The target is the PLAT domain of phospholipase C from Paraclostridium bifermentans.

Target sequence: NEFNIVLKTADNKYAGTDDNVYFGFETNEGKKFEWKLDNAGNDFERNQVDNYILKTKDGEEVDINNISNYWIRKERLTSISDDWELSNFKLIANGKVIQQQDVNKVFTGNETYYINK

Starting nanobody binder, numbered sequentially along its chain: EVQLVESGGGLVQPGGSLRLSCAASGFTLRPGDNIHWVRRAPGKGEELVARIFILNANTYYADSVKGRFTISADISKNTAYLQMNSLRVEDTAVYYCARSGGPRGIFDGKRYFDHWGQGTLVTVSS

A model of the two together, with the target as the first chain:
């Protein structure tokens, strides 16, 4: 499978981050997938929209209807948090938007945000 | 130290009801946790029966039990439950509860259950 996640960093002073950001999901049977969101160039800058193409290992197929929850996870790169303010995201699978949400959340430290279906 | 303990199994007639409990000790159920009920019948593999996501109580049921079984959790008692109604002979199995914890690293499609119970036997018979 191929997924796109599109993330918008808020247009506020200090909203961007150099900390690590990950997207993941798990299936009803307990299988878990997670990717580091890392494009060439500067990721997660103030007021920036970042698009990530995510592929399963060896083309492994995942039934979208069998996904129980999704998450966005921030992880400190150093002992000092580079806080991140996420405005919204859009999750696209097979060319179709399958989830989107206005989030408006500041991620501090090491933090996981669970996306409700 | 960390345990999941199932209870509530037994012998019941078709059409009857049982309530299974899955008590956690040595750890606290957290919002990012899932509790699964899985069953094994003689000569058959594992079947996922039900799942609850602790954060929002979102549930999943196998088609074979949908409408008859209800999974729930009581955070204050650190316990998950499986209410089984309208039981059928084919529901006979050992029922296990299992925890899947929140994300702790990069995952590549593997199943992640970090705790399992010992199982409780449910026999549905005339």
């Amino acid at each position: 499978n191929e997924f796109n996640i599109v993330l918008k960093t808020a247009d506020n002073k200090y909203a961007g981050t150099d900390d690590n950001v990950y997207f993941g999901f798990e299936t009803n049977e307990g299988k878990k997938f997670e990717w580091k969101l890392d494009n060439a160039g500067n990721d997660f800058e103030r007021n920036q929209v970042d698009n990530y193409i995510l592929k399963t290992k060896d083309g492994e197929e995942v039934d979208i209807n069998n996904i129980s929850n999704y998450w966005i996870r921030k992880e400190r790169l150093t002992s000092i948090s580079d806080d991140w303010e996420l405005s919204n995201f859009k999750l696209i699978a097979n060319g179709k938007v399958i989830q989107q949400q206005d989030v408006n959340k500041v991620f501090t430290g090491n933090e996981t945000y669970y996306i409700n279906k | 130290e960390v345990q999941l303990v199932e209870s509530g199994g037994g012998l019941v007639q078709p059409g009857g009801s049982l309530r299974l409990s899955c008590a956690a000790s040595g750890f606290t159920l957290r919002p990012g946790d899932n509790i699964h009920w899985v069953r094994r019948a003689p000569g058959k593999g594992e079947e996922l029966v039900a799942r609850i996501f602790i954060l929002n109580a979102n549930t999943y049921y196998a088609d074979s039990v949908k409408g008859r079984f209800t999974i729930s959790a009581d955070i204050s008692k650190n316990t998950a439950y499986l209410q089984m109604n309208s039981l059928r002979v084919e529901d006979t199995a050992v029922y296990y509860c299992a925890r899947s914890g929140g994300p702790r690293g990069i995952f590549d499609g593997k199943r992640y259950f970090d705790h399992w119970g010992q199982g409780t036997l449910v026999t549905v018979s005339s």

All structures and binding effects here are computed, and only experiments could confirm them.

## Trial 1

How does the starting binder respond to F53L/L55T in CDR2?

Result: Predicted affinity falls sharply, and the starting design remains the current lead. Binder F53 and L55 both rest against target Y114, with F53 also meeting target N69. The edited binder cannot be placed reliably, possibly because the smaller side chains cover that tyrosine poorly.

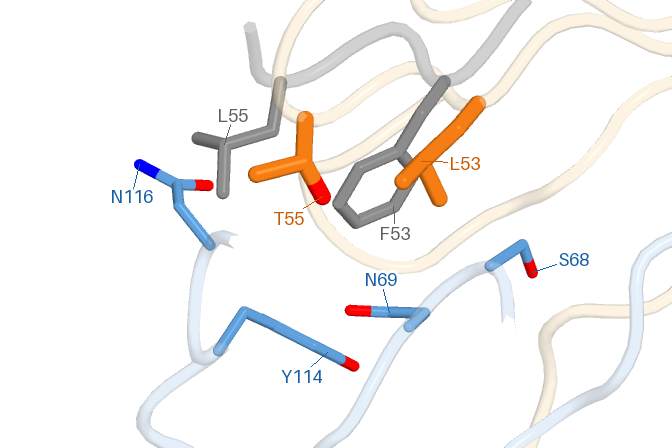
F53L/L55T near target N69 and Y114, with old side chains gray, new ones orange and target residues blue. Here and below, any dashes link polar atoms that lie close in one sampled model; the text counts only contacts that most of the models share.

## Trial 2

What happens when G105A/G109T replaces two CDR3 glycines?

Result: The pair is predicted to be very harmful. In the current lead, binder G105 only grazes target E34 and R73, while binder G109 forms a backbone hydrogen bond with target K32. Losing glycine's flexibility may disturb the loop, but no dependable pose emerges to show how.

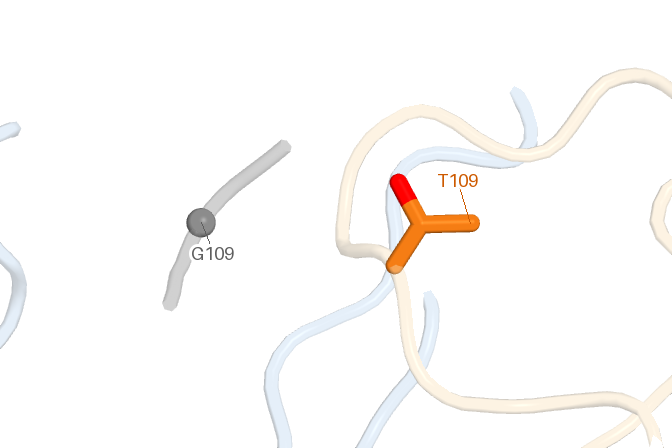
G109T, with the old binder overlaid on the new pose and no target residue near enough to draw.

## Trial 3

What does G32V/F107L, spanning CDR1 and CDR3, do?

Result: The modelled interaction gets much weaker. Binder G32 lies at the edge of target Y114, and binder F107 sits against target K32, F33, E34 and W71, sharing a backbone hydrogen bond with E34. The variant's placement is uncertain, so crowding by valine and loss of the ring are both only possibilities.

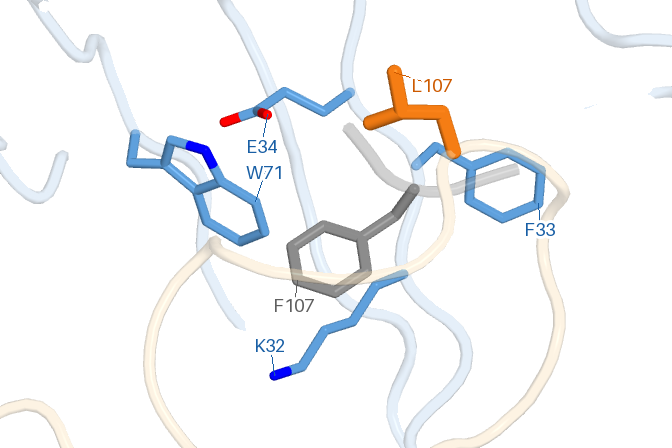
F107L beside target K32, F33, E34 and W71.

## Trial 4

How does N34S/F107P, in the same two loops, fare?

Result: Predicted affinity rises, and this becomes the current lead. Binder S34 keeps the hydrogen bond that asparagine made to target E26. Proline has no backbone NH to donate, and binder P107 gives up the bond to target E34, bonding instead to the backbone of target K57 and lying against F33, E34 and W35. Binder R51 also gains a salt bridge to target E26 and a hydrogen bond to target S68. These may outweigh contacts lost elsewhere, though neither edit can be credited alone.

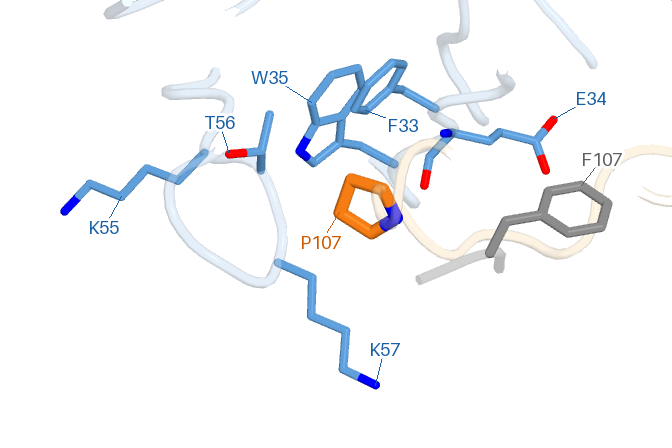
F107P near target F33, E34, W35 and K57, with the old binder overlaid on the new pose.

## Trial 5

What follows from G101Q/D108V in CDR3?

Result: The modelled interface deteriorates severely. Beforehand, the backbone of binder G101 hydrogen-bonds to target K32, and binder D108 leans on target K57. A glutamine may not fit so close to target K32, but without a trustworthy pose the cause stays open.

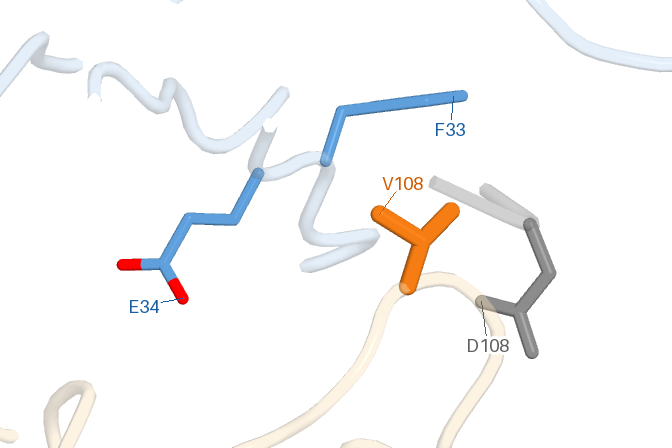
D108V near target F33 and E34, with the old binder overlaid on the new pose.

## Trial 6

What is the effect of N56F/K110E, in CDR2 and CDR3?

Result: The modelled interaction gets much stronger, and both edits join the current lead. Binder N56 had no persistent partner, whereas F56 lies across target N69, Y114, I115 and N116, plausibly burying more surface. Binder E110 keeps the backbone bond to target K32, and its negative charge may suit this lysine-rich stretch. The new contacts point toward the ring, but the two effects are not separated.

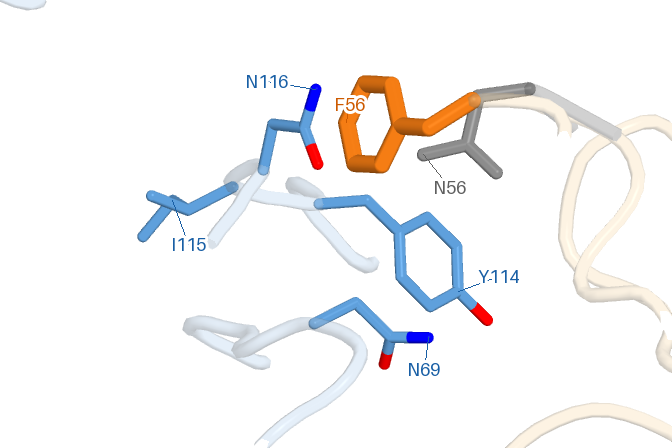
N56F beside target N69, Y114, I115 and N116.

## Trial 7

Does P107G/D108Q in CDR3 change predicted affinity?

Result: It stays about level, and the current lead is kept. In that design, binder P107 now only brushes target K32, as does its glycine replacement. Binder Q108 replaces the faint contacts of D108 by reaching target F33 and W35 and hydrogen-bonding to the K57 backbone. The added contacts bring no evident net benefit.

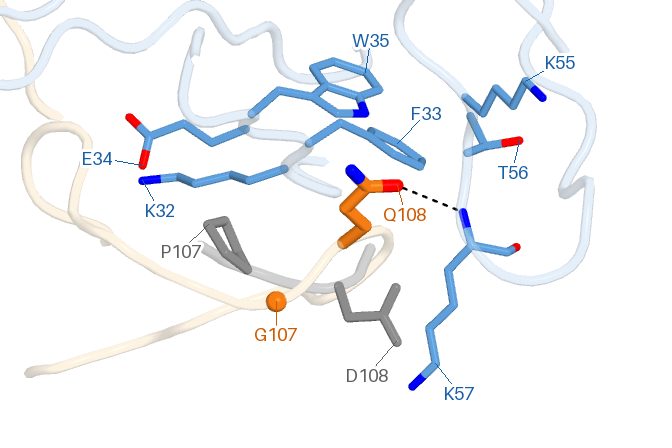
P107G/D108Q with target K32, F33, W35 and K57.

## Trial 8

How do the two tyrosines of F53Y/G109Y fare?

Result: Predicted affinity is far lower, and no reliable pose is found. One edit adds a hydroxyl to the binder ring facing target N69 and Y114. The other adds bulk where the binder backbone pairs with target K32. Either could spoil a close fit.

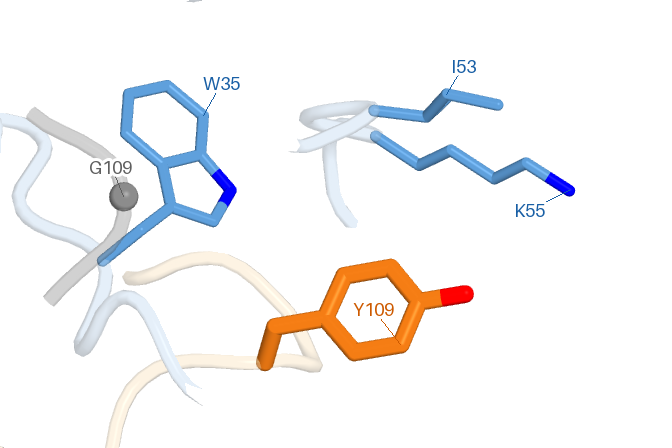
G109Y near target W35, I53 and K55, with the old binder overlaid on the new pose.

## Trial 9

What happens when F56N/P107F restores two starting residues?

Result: The modelled interface deteriorates greatly. Binder F107 regains its backbone bond to target E34, but binder N56 merely skims target N116, giving up the ring's contacts with N69, Y114 and I115. Binder R51 also loses contacts along target N28 to G30. This suggests that binder F56 matters, although it is not changed alone.

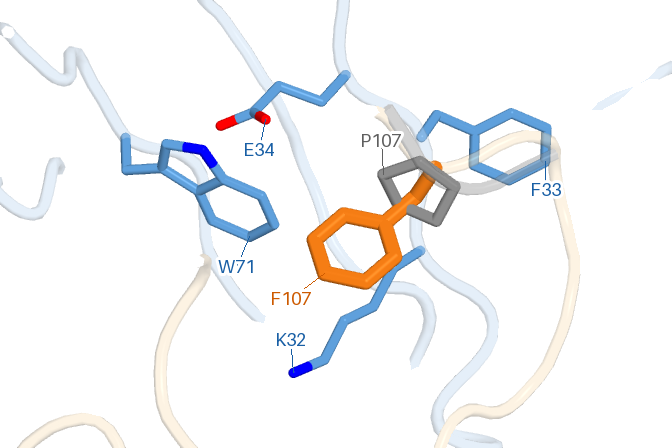
P107F beside target K32, F33, E34 and W71.

## Trial 10

What comes of R51Y/P103F, in CDR2 and CDR3?

Result: Predicted affinity falls steeply. Binder R51 forms a salt bridge with target E26 and hydrogen bonds with target N28 and S68, while binder P103 rests on target W71. The variant has no convincing pose. Tyrosine cannot supply arginine's charge, which may matter, as may replacing a compact proline.

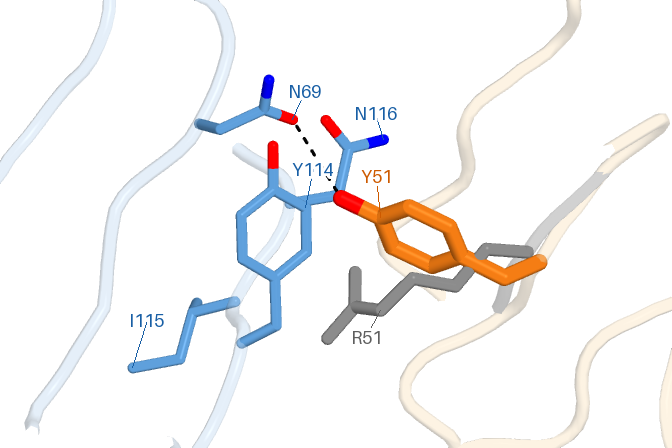
R51Y near target N69, Y114, I115 and N116, with the old binder overlaid on the new pose.

## Trial 11

How does the binder respond to G105Y/I106E in CDR3?

Result: The pair is predicted to be harmless but no help, and is not kept. Both positions had little contact. Binder Y105 now lies against target Y22 and hydrogen-bonds to R73 and E75, and binder E106 forms a salt bridge with target K32. An offsetting cost may be that binder R104 approaches the like charge of target K32.

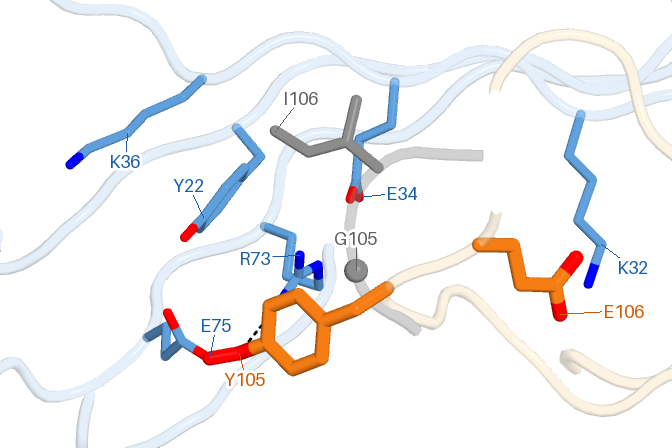
G105Y/I106E with target Y22, K32, R73 and E75.

## Trial 12

What does G32L/D108Q, in CDR1 and CDR3, do?

Result: The modelled interaction gets far weaker. Both new side chains make fuller contact, binder L32 with target Y114 and binder Q108 with target F33 and E34. However, hydrogen bonds from binder R51 to target S68 and from binder S100 to target K32 disappear. Since D108Q was tolerated in trial 7, leucine is the likelier cause.

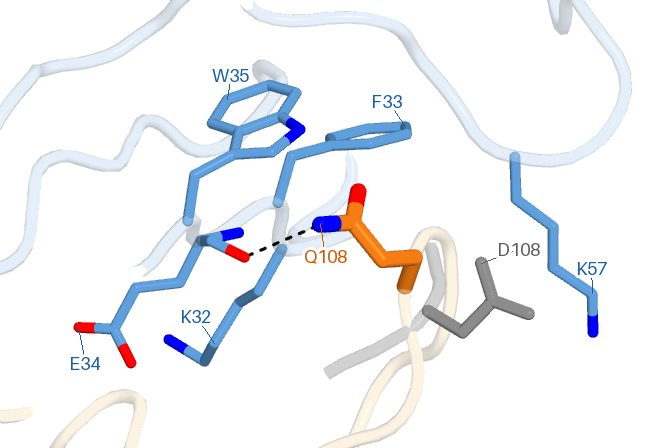
D108Q near target K32, F33, E34 and K57.

## Trial 13

Where does F53Q/G105R, in CDR2 and CDR3, take predicted affinity?

Result: It falls. Binder Q53 still meets target N69 but loses the phenylalanine's contact with target Y114. Binder R105 reaches much farther than glycine, hydrogen-bonding to target Y22 and pairing with E75, yet it comes near positively charged target R73. Lost aromatic contact, repulsion or both may outweigh the gains.

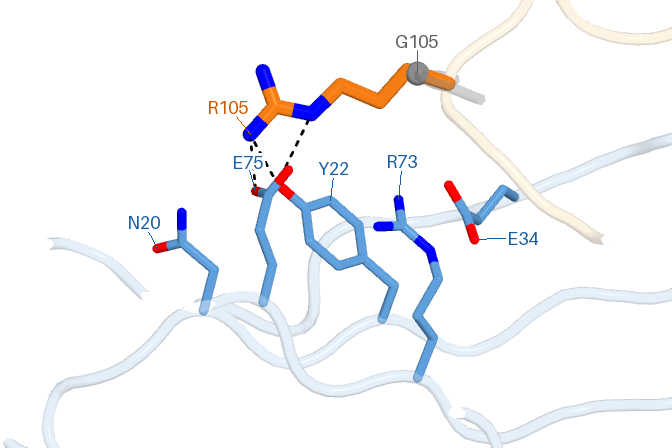
G105R beside target Y22, R73 and E75.

## Trial 14

How does R51H/S100E, in CDR2 and CDR3, fare?

Result: It is predicted to be very harmful, leaving the binder without a credible placement. Histidine is shorter than arginine and mostly neutral, so it probably cannot maintain the salt bridge to target E26. Glutamate might attract target K32, but may be too long to replace the hydrogen bond from binder S100.

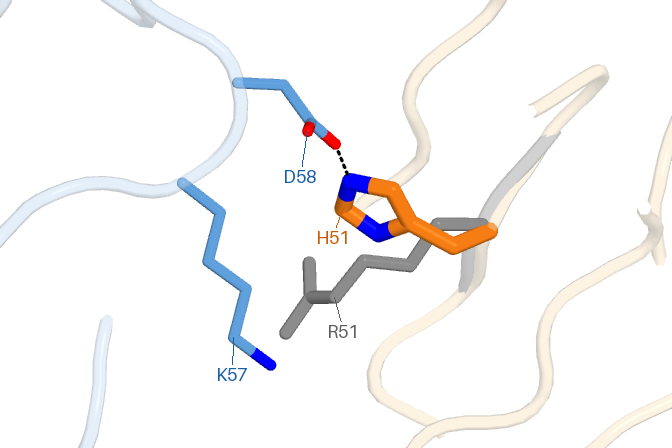
R51H near target K57 and D58, with the old binder overlaid on the new pose.

## Trial 15

What is the effect of the adjacent CDR3 edits D108N/G109T?

Result: The modelled interface deteriorates. Binder N108, like the aspartate, makes only glancing contact. Binder T109 meets target K31, F33 and E60, but the backbone bonds from binder positions 109 and 110 to target K32 both vanish. Glycine may be what lets these backbones pair.

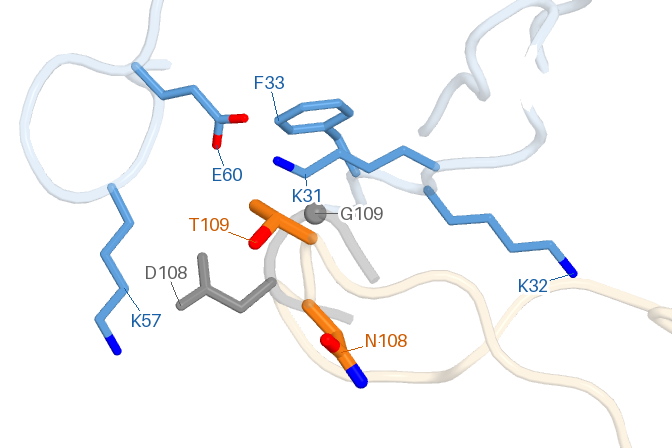
D108N/G109T with target K31, K32, F33 and E60.

## Trial 16

What happens when D108L/E110Q removes two negative charges from CDR3?

Result: Predicted affinity is essentially unchanged, and the current lead stands. Binder L108 gains contact with target F33, while binder Q110 loses the backbone bond to target K32. Gain and loss may cancel, and a negative charge at binder position 110 seems dispensable here.

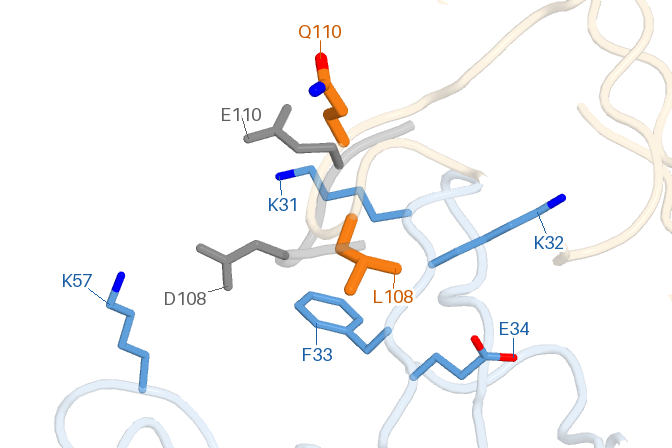
D108L/E110Q near target K31, K32 and F33.

## Trial 17

What follows from P107Y/D108N in CDR3?

Result: The pair is predicted to be helpful and enters the current lead. Both positions had been only loosely engaged. Binder Y107 now lies along target K32, F33 and E34, making the backbone bond to E34 that proline lacked. Binder N108 hydrogen-bonds to the backbone of target K57, and binder S34 regains target E26. Asparagine made no such bond in trial 15, so its role may depend on its neighbours.

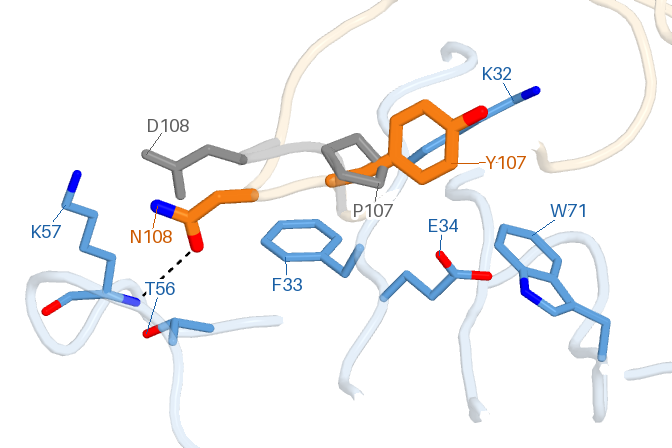
P107Y/D108N beside target K32, F33, E34 and K57.

## Trial 18

How does F56W/N108Y, in CDR2 and CDR3, fare?

Result: Predicted affinity is much lower. Binder W56 touches the same target residues as phenylalanine, but nearby binder N58 loses its hold on target N116 and K117. Binder Y108 loses the hydrogen bond to target K57 and only skims the surface. Extra bulk at either site could be responsible.

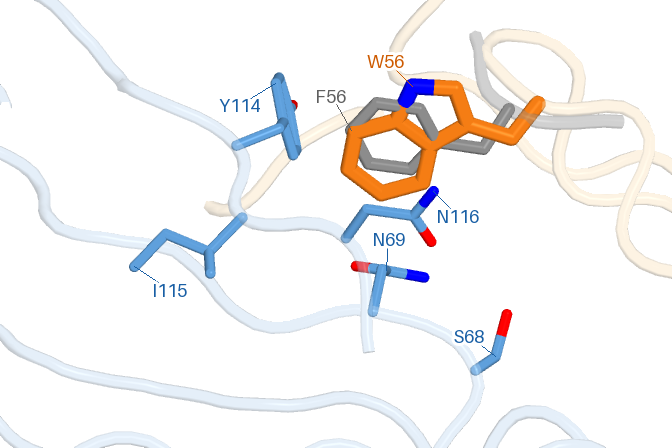
F56W beside target N69, Y114, I115 and N116.

## Trial 19

What does S34N/E110I, in CDR1 and CDR3, do?

Result: The modelled interaction gets weaker, so neither edit is kept. Binder N34 still hydrogen-bonds to target E26, and binder I110 keeps the backbone bond to target K32. Elsewhere, binder R51 sits less closely against target E26, among other shifts, but the contacts offer no clear explanation.

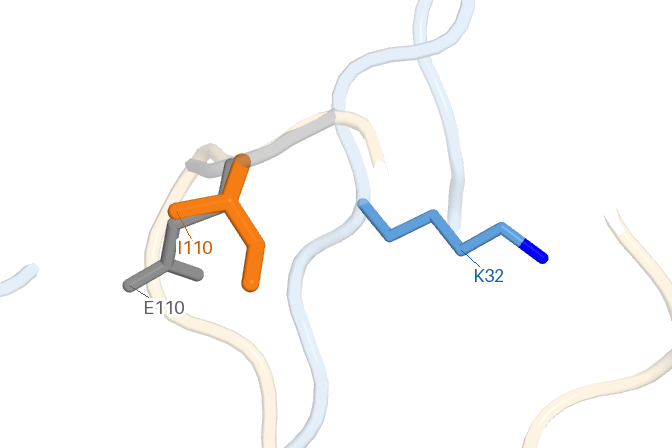
E110I beside target K32.

## The resulting design

The best design comes from trial 17. It carries N34S/N56F/F107Y/D108N/K110E relative to the start, with far higher predicted affinity and a confidently modelled interface.

Final sequence: EVQLVESGGGLVQPGGSLRLSCAASGFTLRPGDSIHWVRRAPGKGEELVARIFILFANTYYADSVKGRFTISADISKNTAYLQMNSLRVEDTAVYYCARSGGPRGIYNGERYFDHWGQGTLVTVSS

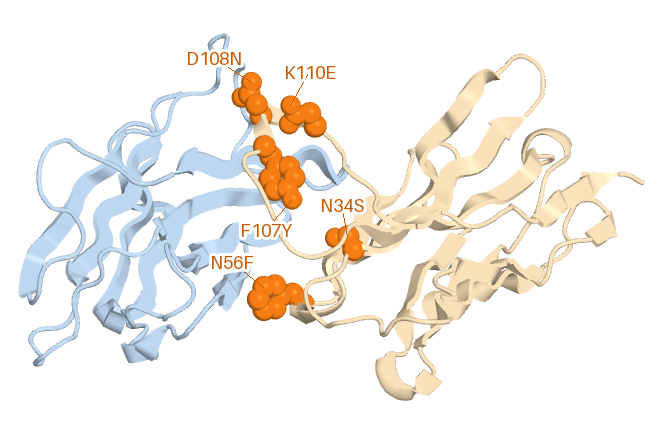
The whole final complex, with the target pale blue, the binder pale orange and side chains that differ from the start as orange spheres.

## What the predictions favor

Because the edits come in pairs, preferences at single positions are inferences. In CDR2, the predictions favor a hydrophobic cluster of binder F53, L55 and F56 around target Y114. They also favor a long, positive arginine at binder position 51, reaching target E26, N28 and S68. Small polar side chains complete this region, with binder S34 bonding to target E26 and binder S100 to target K32.

In CDR3, they favor backbone pairing with the target strand from K32 to E34, supplied by binder Y107, G109 and E110. Tyrosine at binder position 107 with asparagine at 108 is the preferred combination, though these positions and 110 tolerate some alternatives. Binder P103 and I106 add nonpolar contact with target W71 and Y22, respectively.

The predictions argue against replacing binder R51, F53 or F56, or adding side chains at binder G32, G101 or G109, since every pair doing so lowers predicted affinity. Extra contacts from binder position 105 bring no net predicted gain, and new contacts appear most useful when the existing aromatic cluster, salt bridge and backbone pairing survive.